Target, an Activator of Hsp90 ATPase homologue 1/2-like C-terminal domain-containing protein from Promicromonospora (possibly just one domain of it): MNAKDYDLQVERDIDGAAGNVFDAFLAVYDEPLPDWVLHSERDLRVGGVWDITFRPPGADAFQEHRVFTAIDRPHRLEYSAAIHEAGGRTYETAVVLLITEAGDRSQAQLTQSGFPDEQTRDEFAAAWPDVLDLIPARITQ

Starting nanobody, numbered sequentially along the chain: QVQLQESGGGLVQPGGSLRLSCAASGSISSFLVMGWYRQPPGKQREWVATITSKGKIAYADSVKGRFAISRDNAKNTVYLQMNDLKPEDTAVYYCNAFGRNVQSWGQGTQVTVSS

Backbone model:
């Protein structure tokens, strides 16, 4: 018998070719770092690590440790994402990003699975659309 | 997409009080951290107060003991009660919501403390 898993799915239509959208997704925390990101570093290859430390002002820091599990540019990116919460709770999730082209636009579909509870899933589900909305600004020629 | 709308700003004399409100288009229980920032005239935006989804609260040193942040999940609203206002508190006040991996800003509301 399996305990309940909690999963999310979000979609966004984005102006741009799939390759540009793919690269921009990876760049959302690049230099200059957002003032709520203390560290972001990645090694883009299967088995490579993407480490990110978040710290909103007045709150404790928390980290994501991501390991790339599949890279099929420009259409598919997969990674595990281990969340290290400020209170010490740690859990592992899986992220799949799919990008499809329609004309000169793309659709990004993101799923993340394996959340430990519904509230944690809902918090990420509320955040992902705004993350994907950062992509257009990172599509710089 | 979360939209944040501040209200409650205005002109007040030194020593006075104001209560700012930040109404969210989505459920505020989904945000890890909500807070208030301010931008004084000619200065950079600075952090004022934070309340987490678990109810932990923090303040900038300059406002401790005078300002109180709170939230009402049923009304999807975060508040900033500002007491004993000083001319130095004059600024545009911005609501901010931080989800798990991104933040969102409101449009701002002007607070002016002047005799």
């Amino acid at each position: 018998m399996n305990a309940k898993d909690y999963d999310l799915q979000v979609e966004r239509d984005i102006d741009g070719a799939a390759g540009n959208v793919f690269d921009a997704f990876l760049a959302v925390y690049d230099e200059p770092l957002p003032d709520w990101v203390l560290h972001s570093e990645r090694d883009l290859r299967v088995g490579g690590v993407w480490d990110i430390t978040f710290r909103p002002p007045g709150a404790d820091a928390f980290q994501e440790h991501r390991v790339f599990t599949a890279i099929d540019r420009p259409h598919r990116l997969e990674y595990s994402a281990a969340i290290h919460e400020a209170g010490g709770r740690t859990y592992e999730t899986a992220v799949v990003l799919l990008i499809t082209e329609a004309g000169d636009r793309s659709q990004a579909q993101l799923t993340q699975s394996g959340f430990p509870d519904e509230q944690t899933r809902d918090e990420f589900a509320a955040a992902w659309p705004d993350v994907l909305d950062l992509i257009p600004a990172r599509i710089t020629q | 997409q979360v939209q944040l709308q501040e209200s409650g700003g205005g002109l007040v004399q030194p020593g006075g009080s104001l209560r700012l409100s930040c109404a969210a288009s989505g459920s505020i229980s989904s945000f890890l951290v909500m807070g208030w920032y301010r931008q004084p005239p000619g200065k950079q935006r600075e952090w004022v107060a934070t309340i987490t989804s678990k109810g932990k609260i923090a303040y900038a040193d300059s406002v401790k003991g005078r300002f109180a942040i709170s939230r009402d999940n049923a009304k999807n609203t975060v508040y900033l009660q500002m007491n004993d206002l000083k001319p130095e508190d004059t600024a545009v006040y911005y609501c901010n919501a931080f989800g798990r991996n991104v933040q969102s800003w409101g449009q701002g509301t002007q607070v002016t403390v002047s005799s």

The site combined a largely hydrophobic patch (target W36, F54, F62 and the P56–A59 loop) with an acid-rich helical stretch from target E123 to L134. The nanobody's CDR3 spanned both, while its CDR1, CDR2 and framework met the loop. Nothing here was measured: every structure and every effect on binding is a prediction.

Each variant was built on the baseline, meaning the best design up to that point. All changes were in the nanobody.

## Variant 1: N101S

Benchmarked against the baseline, N101S ranked lower for predicted binding. In CDR3, N101 had hydrogen-bonded through its backbone to target Y29 and rested against target F54 and V131. Serine gave no reliable pose, even though it keeps the same backbone groups, so the side chain may influence how this loop sits.

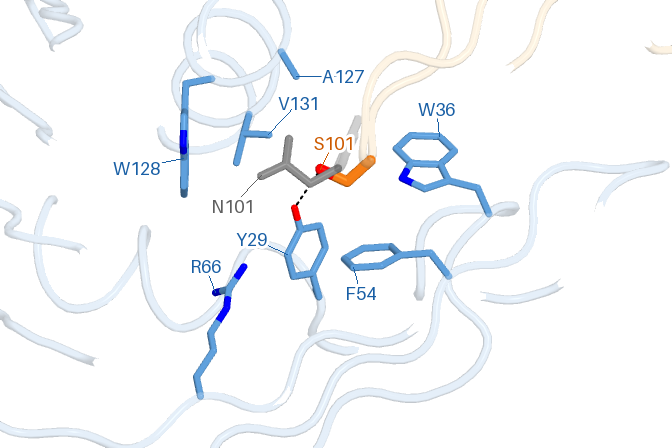
N101S near target Y29, F54 and V131, with the old side chain in gray, the new one in orange and target residues in blue. Dashes in these pictures mark polar contacts in a single prediction; the discussion ignores those that don't recur across predictions.

## Variant 2: F98Y and R100V

With F98Y and R100V, the nanobody was predicted to bind far more loosely, and it could not be placed with confidence. In CDR3, F98 had nestled among target W36, F54, P56 and F62, while R100 had formed salt bridges to target E85 and E123. Tyrosine brings a hydroxyl into a greasy patch and valine removes the charge, so either could have been responsible.

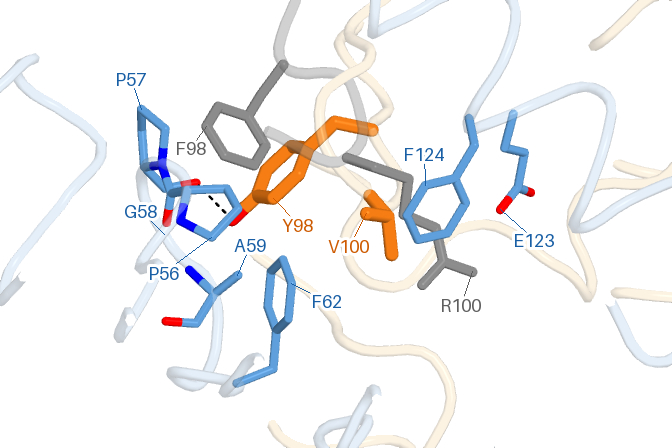
F98Y and R100V with target P56, F62, E123 and F124.

## Variant 3: S53H

Against the baseline, S53H roughly tied on computed affinity. Neither serine nor histidine made a lasting target contact from this CDR2 position. A new hydrogen bond elsewhere, from binder Q1 to target R12, brought no evident benefit, and S53 stayed.

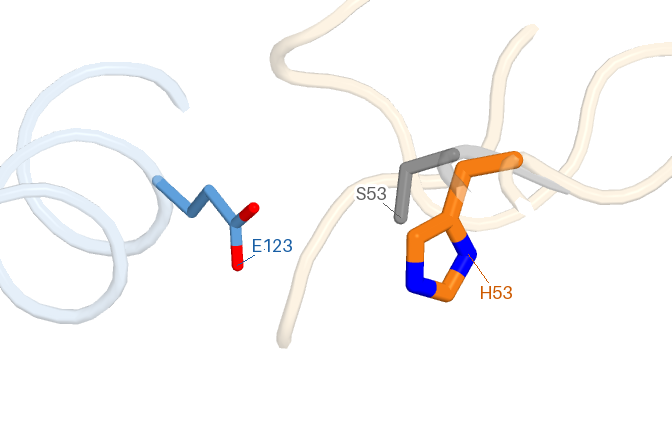
S53H and target E123.

## Variant 4: R100F

R100F looked like a worse binder than the baseline in the prediction. Besides its salt bridges, arginine had hydrogen-bonded to target Y91 and lain against target E123 and F124. Phenylalanine packed on target I83, E85 and F124 but could make none of those polar bonds. Binder N101 also lost its packing, and binder S104 its hydrogen bond to target D130. Packing apparently could not replace charge pairing here, despite the positive target R89 nearby.

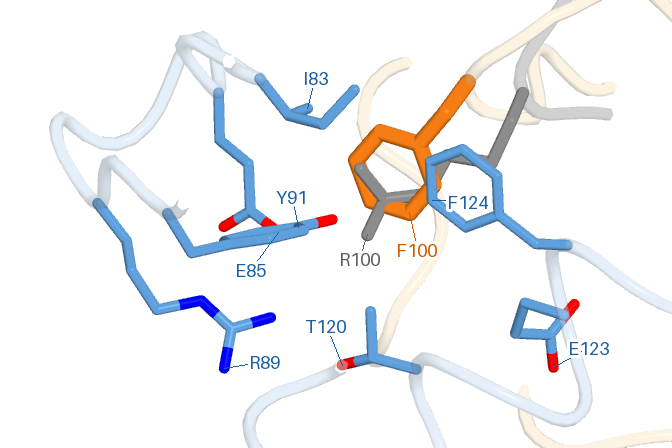
R100F among target I83, E85, Y91, E123 and F124.

## Variant 5: S29A, F98Y and Q103K

Together, S29A, F98Y and Q103K seemed to hurt predicted binding badly, leaving no trustworthy pose. S29 in CDR1 had only grazed target Q119 and E123, whereas binder F98 and Q103 had both leaned on target W36. F98Y had now appeared in two large losses, which made it a suspect, but a new charge beside the tryptophan could also have contributed.

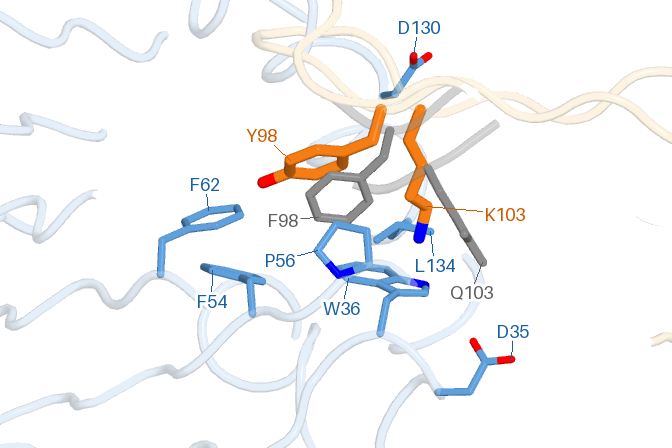
F98Y and Q103K overlaid on the earlier design's pose, near target W36, F54, P56 and F62.

## Variant 6: S30P

Under S30P, predicted affinity went up, making this the new baseline. Serine had brushed target D122, E123 and A126, and proline only skimmed target Q119 and E123, so direct contact hardly explained the gain. Elsewhere, binder Q1 picked up hydrogen bonds to target R12 and D130 and packing on P129, while binder L32 left target F62. Proline restricts the backbone and may have settled CDR1 in a useful shape.

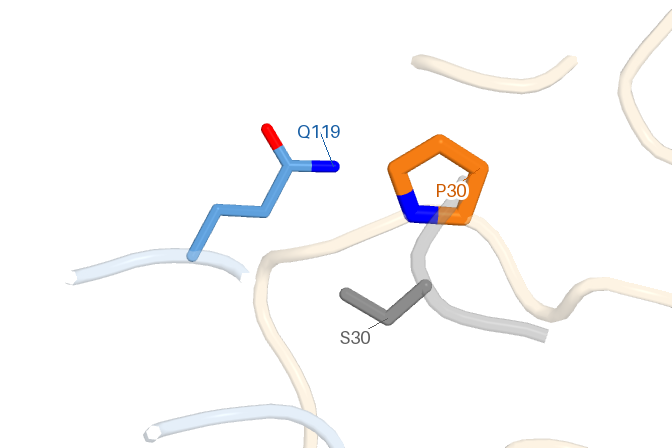
S30P beside target Q119, with the old binder overlaid on the new pose.

## Variant 7: K56R and N101D

The K56R and N101D variant ranked far below the baseline for predicted binding, with no dependable pose. K56 in CDR2 had made only glancing contact with target D60, and arginine preserved its charge. Aspartate put a negative charge where binder N101 had touched the hydrophobic target F54 and V131. That seemed the likelier cost, though the changes were not separated.

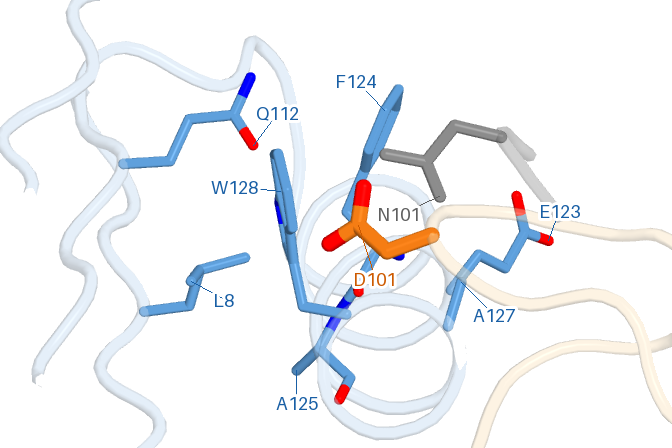
N101D overlaid on the earlier design's pose, near target F124, A127 and W128.

## Variant 8: V33L

With V33L, the nanobody was expected to bind much more loosely. Leucine in CDR1 touched target P56 and A59 just as valine had, so the local contacts did not explain the drop. Farther off, binder Q1 lost its hold on target P129 and its hydrogen bond to D130, and binder V2 left target A126. The larger side chain may have nudged the whole nanobody out of position.

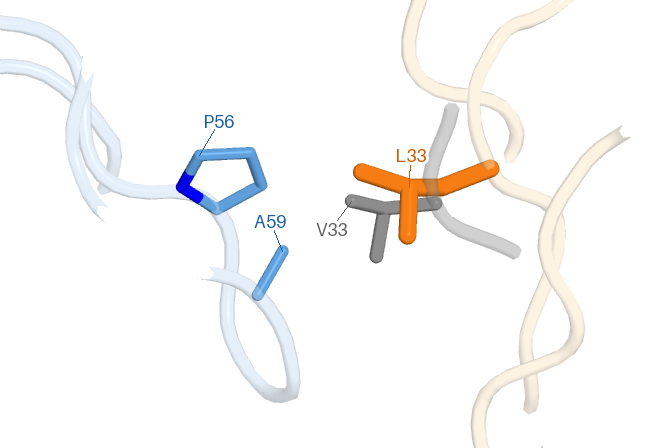
V33L against target P56 and A59.

## Variant 9: S104A

Against the baseline, S104A lost on modelled affinity. S104, at the end of CDR3, had hydrogen-bonded to target D130, whereas alanine made no stable contact. Binder Q1 and V2 also lost packing along that helix. The simplest reading was that the hydroxyl had been a useful partner for the carboxylate.

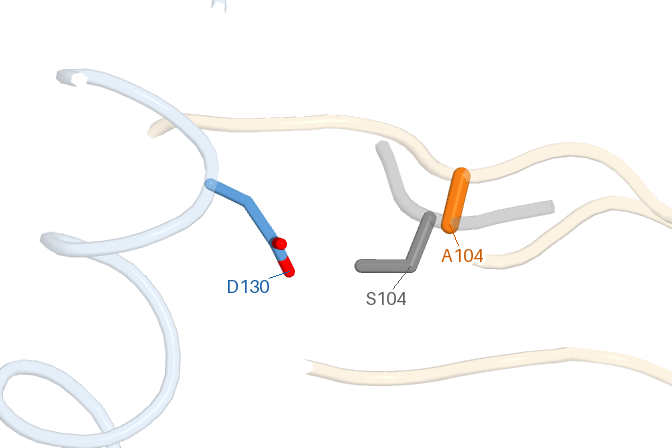
S104A and target D130.

## Variant 10: I28H, F98M and V102N

The I28H, F98M and V102N variant looked like a far worse binder computationally, and its placement was uncertain. I28 in CDR1 had no regular contact to lose. Methionine, however, took the ring from binder position 98, and asparagine put a polar amide where binder V102 had packed on target W36, A127, D130 and V131. Either could plausibly have weakened CDR3's hydrophobic grip.

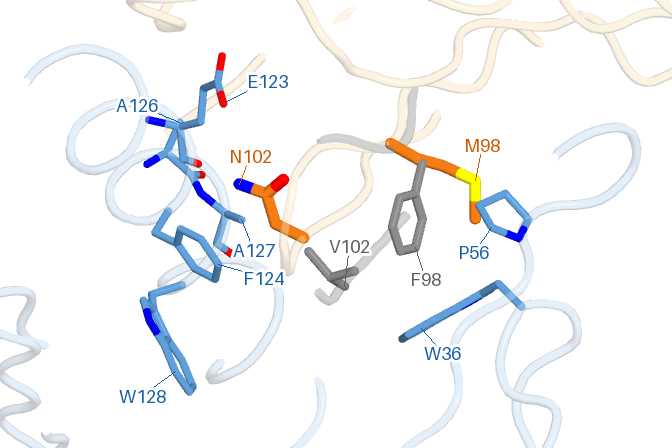
F98M and V102N overlaid on the earlier design's pose, near target W36, P56 and A127.

## Variant 11: P30R, K56I and F98L

P30R, K56I and F98L appeared to do heavy damage to predicted binding, and no convincing pose emerged. Binder P30 and K56 had been only lightly engaged, though this variant gave up the helpful proline and the charge near target D60. Leucine kept position 98 hydrophobic but lacked a flat ring to lay against the target's aromatics. The blame could not be divided.

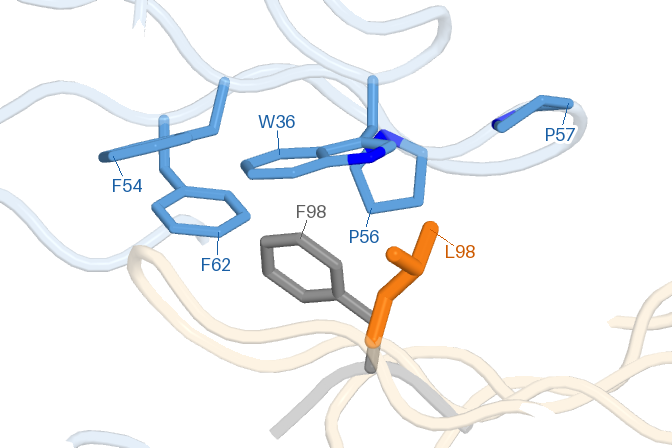
F98L overlaid on the earlier design's pose, among target W36, F54, P56 and F62.

## Variant 12: S53K and N101G

Under S53K and N101G, computed affinity rose, and both were carried forward. Binder K53 formed a salt bridge with target E123, presumably because it had the reach and charge that serine and histidine lacked. Binder G101 kept the backbone hydrogen bond to target Y29 while giving up asparagine's packing, which was evidently dispensable in this combination. Binder F98 gained contact with target P57, and binder Q1 and V2 lost some helix packing. Neither change could be credited alone.

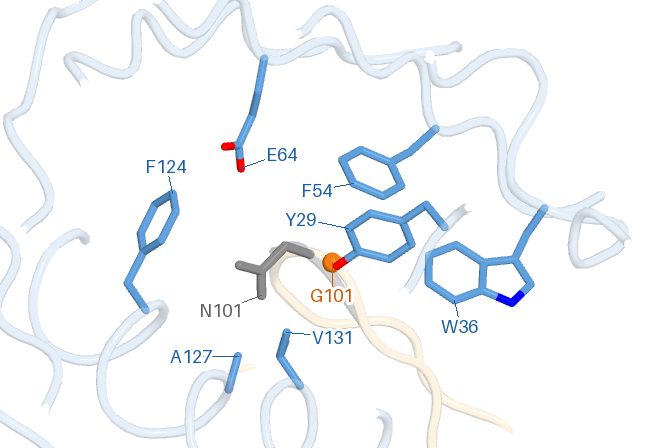
N101G near target Y29, F54 and V131.

## Variant 13: S29T, P30Y and F98W

Compared with the baseline, S29T, P30Y and F98W ranked higher for predicted binding, and all three were kept. Binder positions 29 and 30 had only brushed target E123. Now T29 hydrogen-bonded through its backbone to target Q119, and Y30 lay across target Q119, D122, E123 and A126. Binder F98 had been touching target W36, P56 and P57, while the broader tryptophan reached W36, F54, P56 and F62. Fuller coverage of either the helix or the aromatic patch could have accounted for the gain.

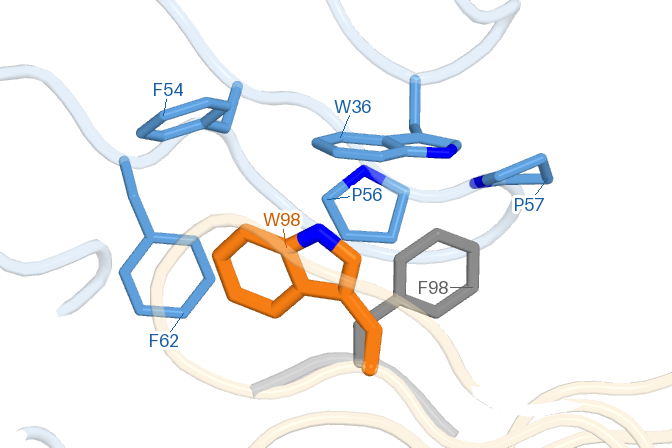
F98W among target W36, F54, P56, P57 and F62.

## Variant 14: T29L, L32F and R100I

With T29L, L32F and R100I, binding was predicted to be far looser, and the pose became unreliable. In CDR1, T29 had bonded to target Q119 and L32 had touched target F62, where a bulkier ring might not fit. Isoleucine removed binder R100's pairing with target E85 and E123. Given R100F, that was a likely contributor.

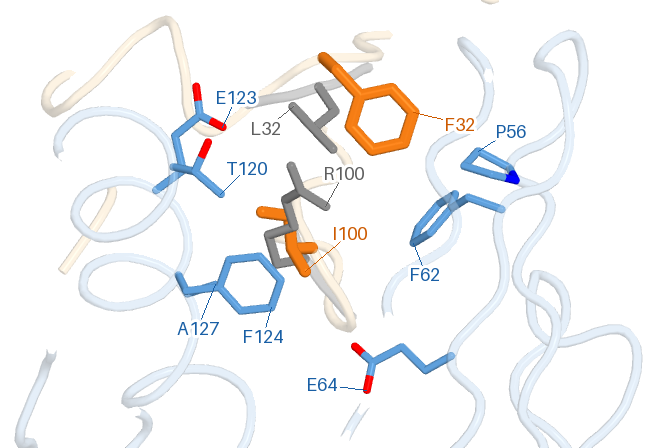
L32F and R100I with target F62, E123 and F124.

## Variant 15: Y30N and W98F

Against the baseline, Y30N with W98F came out about level on predicted affinity, so Y30 and W98 stayed. Binder N30 hydrogen-bonded to target Q119 and still packed on D122, E123 and A126. Binder F98 traded target F54 and F62 for P57, while binder R100 gained contact with F62. Binder V33 and W47 lost some contact with the target loop. Either both changes were tolerated or their effects cancelled.

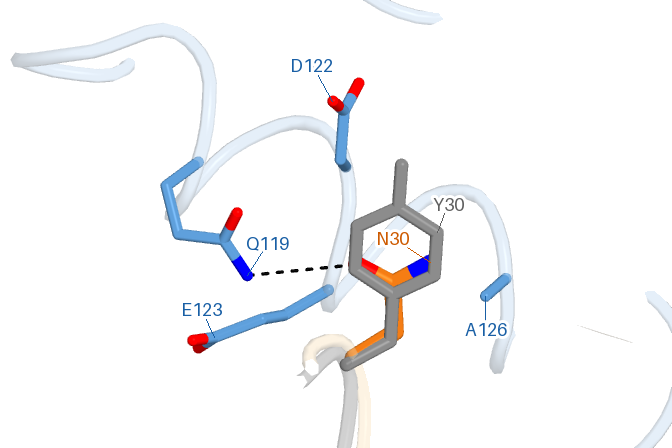
Y30N along target Q119, D122, E123 and A126.

## Variant 16: T29D, Y30I and V33A

The T29D, Y30I and V33A variant looked like a better binder in the model and became the baseline. Binder D29 kept the backbone bond to target Q119, I30 covered only target E123 and A126, and A33 no longer touched target P56 or A59. Binder W98 also left target F54 and F62, and binder T50 left target G58. The visible gains were at binder Q1, which hydrogen-bonded to target R12 and D130. Considering V33L, less bulk at 33 may have let the nanobody seat better, but that change was never tested alone.

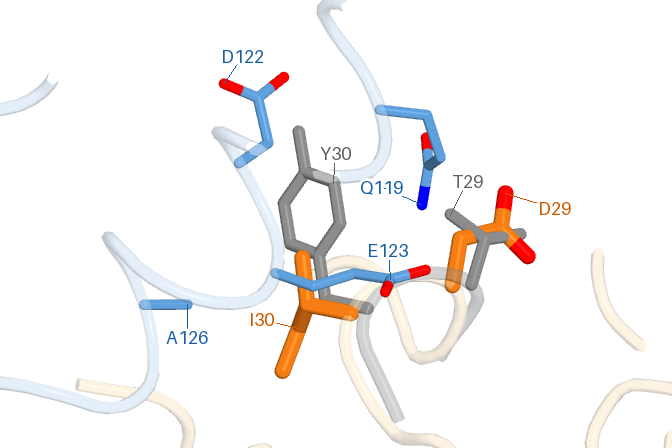
T29D and Y30I beside target Q119, D122, E123 and A126.

## Variant 17: T52I and G101S

T52I with G101S seemed to hurt predicted binding. In CDR2, isoleucine packed on target A59, which threonine had merely grazed. Binder S101 kept the backbone bond to target Y29 and added a hydrogen bond to target E64, so the contacts did not explain the loss. Serine at 101 had also fared poorly earlier. Glycine and asparagine adopt unusual backbone angles more readily, which might matter here, though T52I could equally have been the cost.

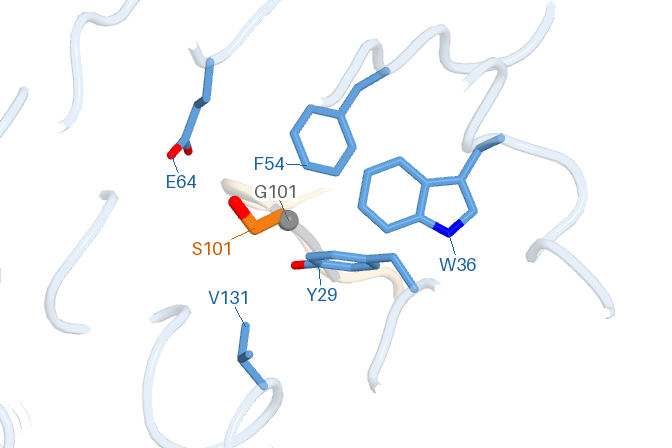
G101S near target Y29, F54 and E64.

## Variant 18: R100M

Under R100M, predicted affinity fell sharply, and no credible pose remained. Binder R100 had still been salt-bridged to target E85 and E123 and packed on F124. Methionine is also long and flexible but carries no charge, which pointed to arginine's charged tip as the essential feature.

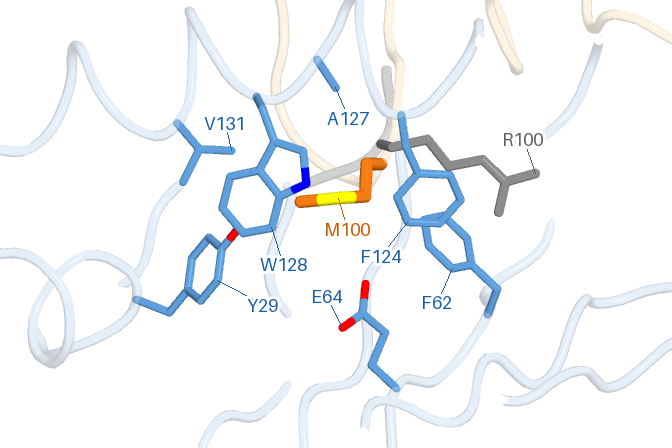
R100M with target F62, E64, F124 and A127.

## The resulting design

The best design overall was variant 16: QVQLQESGGGLVQPGGSLRLSCAASGSIDIFLAMGWYRQPPGKQREWVATITKKGKIAYADSVKGRFAISRDNAKNTVYLQMNDLKPEDTAVYYCNAWGRGVQSWGQGTQVTVSS

It differed from the start by S29D, S30I, V33A, S53K, F98W and N101G, ranked far higher for predicted binding, and had a confidently modelled interface. That interface also included a salt bridge from binder K56 to target D60 and a hydrogen bond from binder Y37 to target D35.

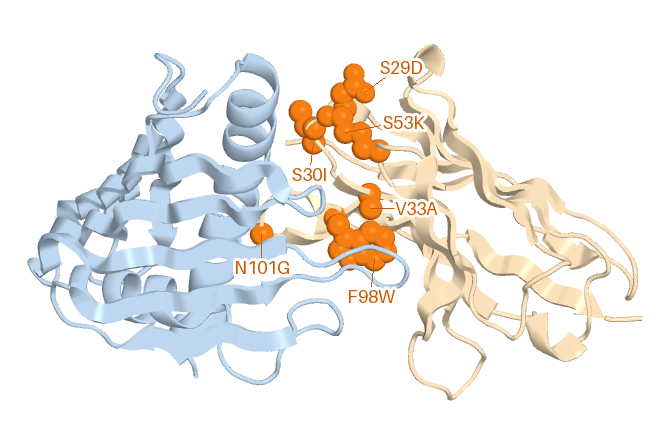
The whole final complex, with the target in pale blue, the binder in pale orange and side chains that differ from the start as orange spheres.

## What this target wants

The predictions most clearly favored arginine at binder position 100, paired with target E85 and E123. Every hydrophobic replacement lost, including two tested alone. Lysine at binder 53 also reached target E123, though its support came from a paired change.

Against target W36 and P56, the predictions favored tryptophan or phenylalanine at binder 98. Tyrosine, methionine and leucine appeared only in heavily losing combinations. Binder 101 did best as glycine or asparagine, with its backbone bonded to target Y29, while variants with serine or aspartate lost. Binder V102 and Q103 were worth keeping against the target helix and W36, respectively, although neither was tested alone. Serine beat alanine at binder 104, even though its bond to target D130 was not seen in the final model.

In CDR1, binder 29 contributed through its backbone, and binder 30 accepted quite different side chains along the target helix. Binder 33 was best kept small, as alanine or valine. Overall, the predictions favored positive charge facing target E85 and E123, a nonpolar ring on the hydrophobic patch, and no added bulk at 33 beside the target loop.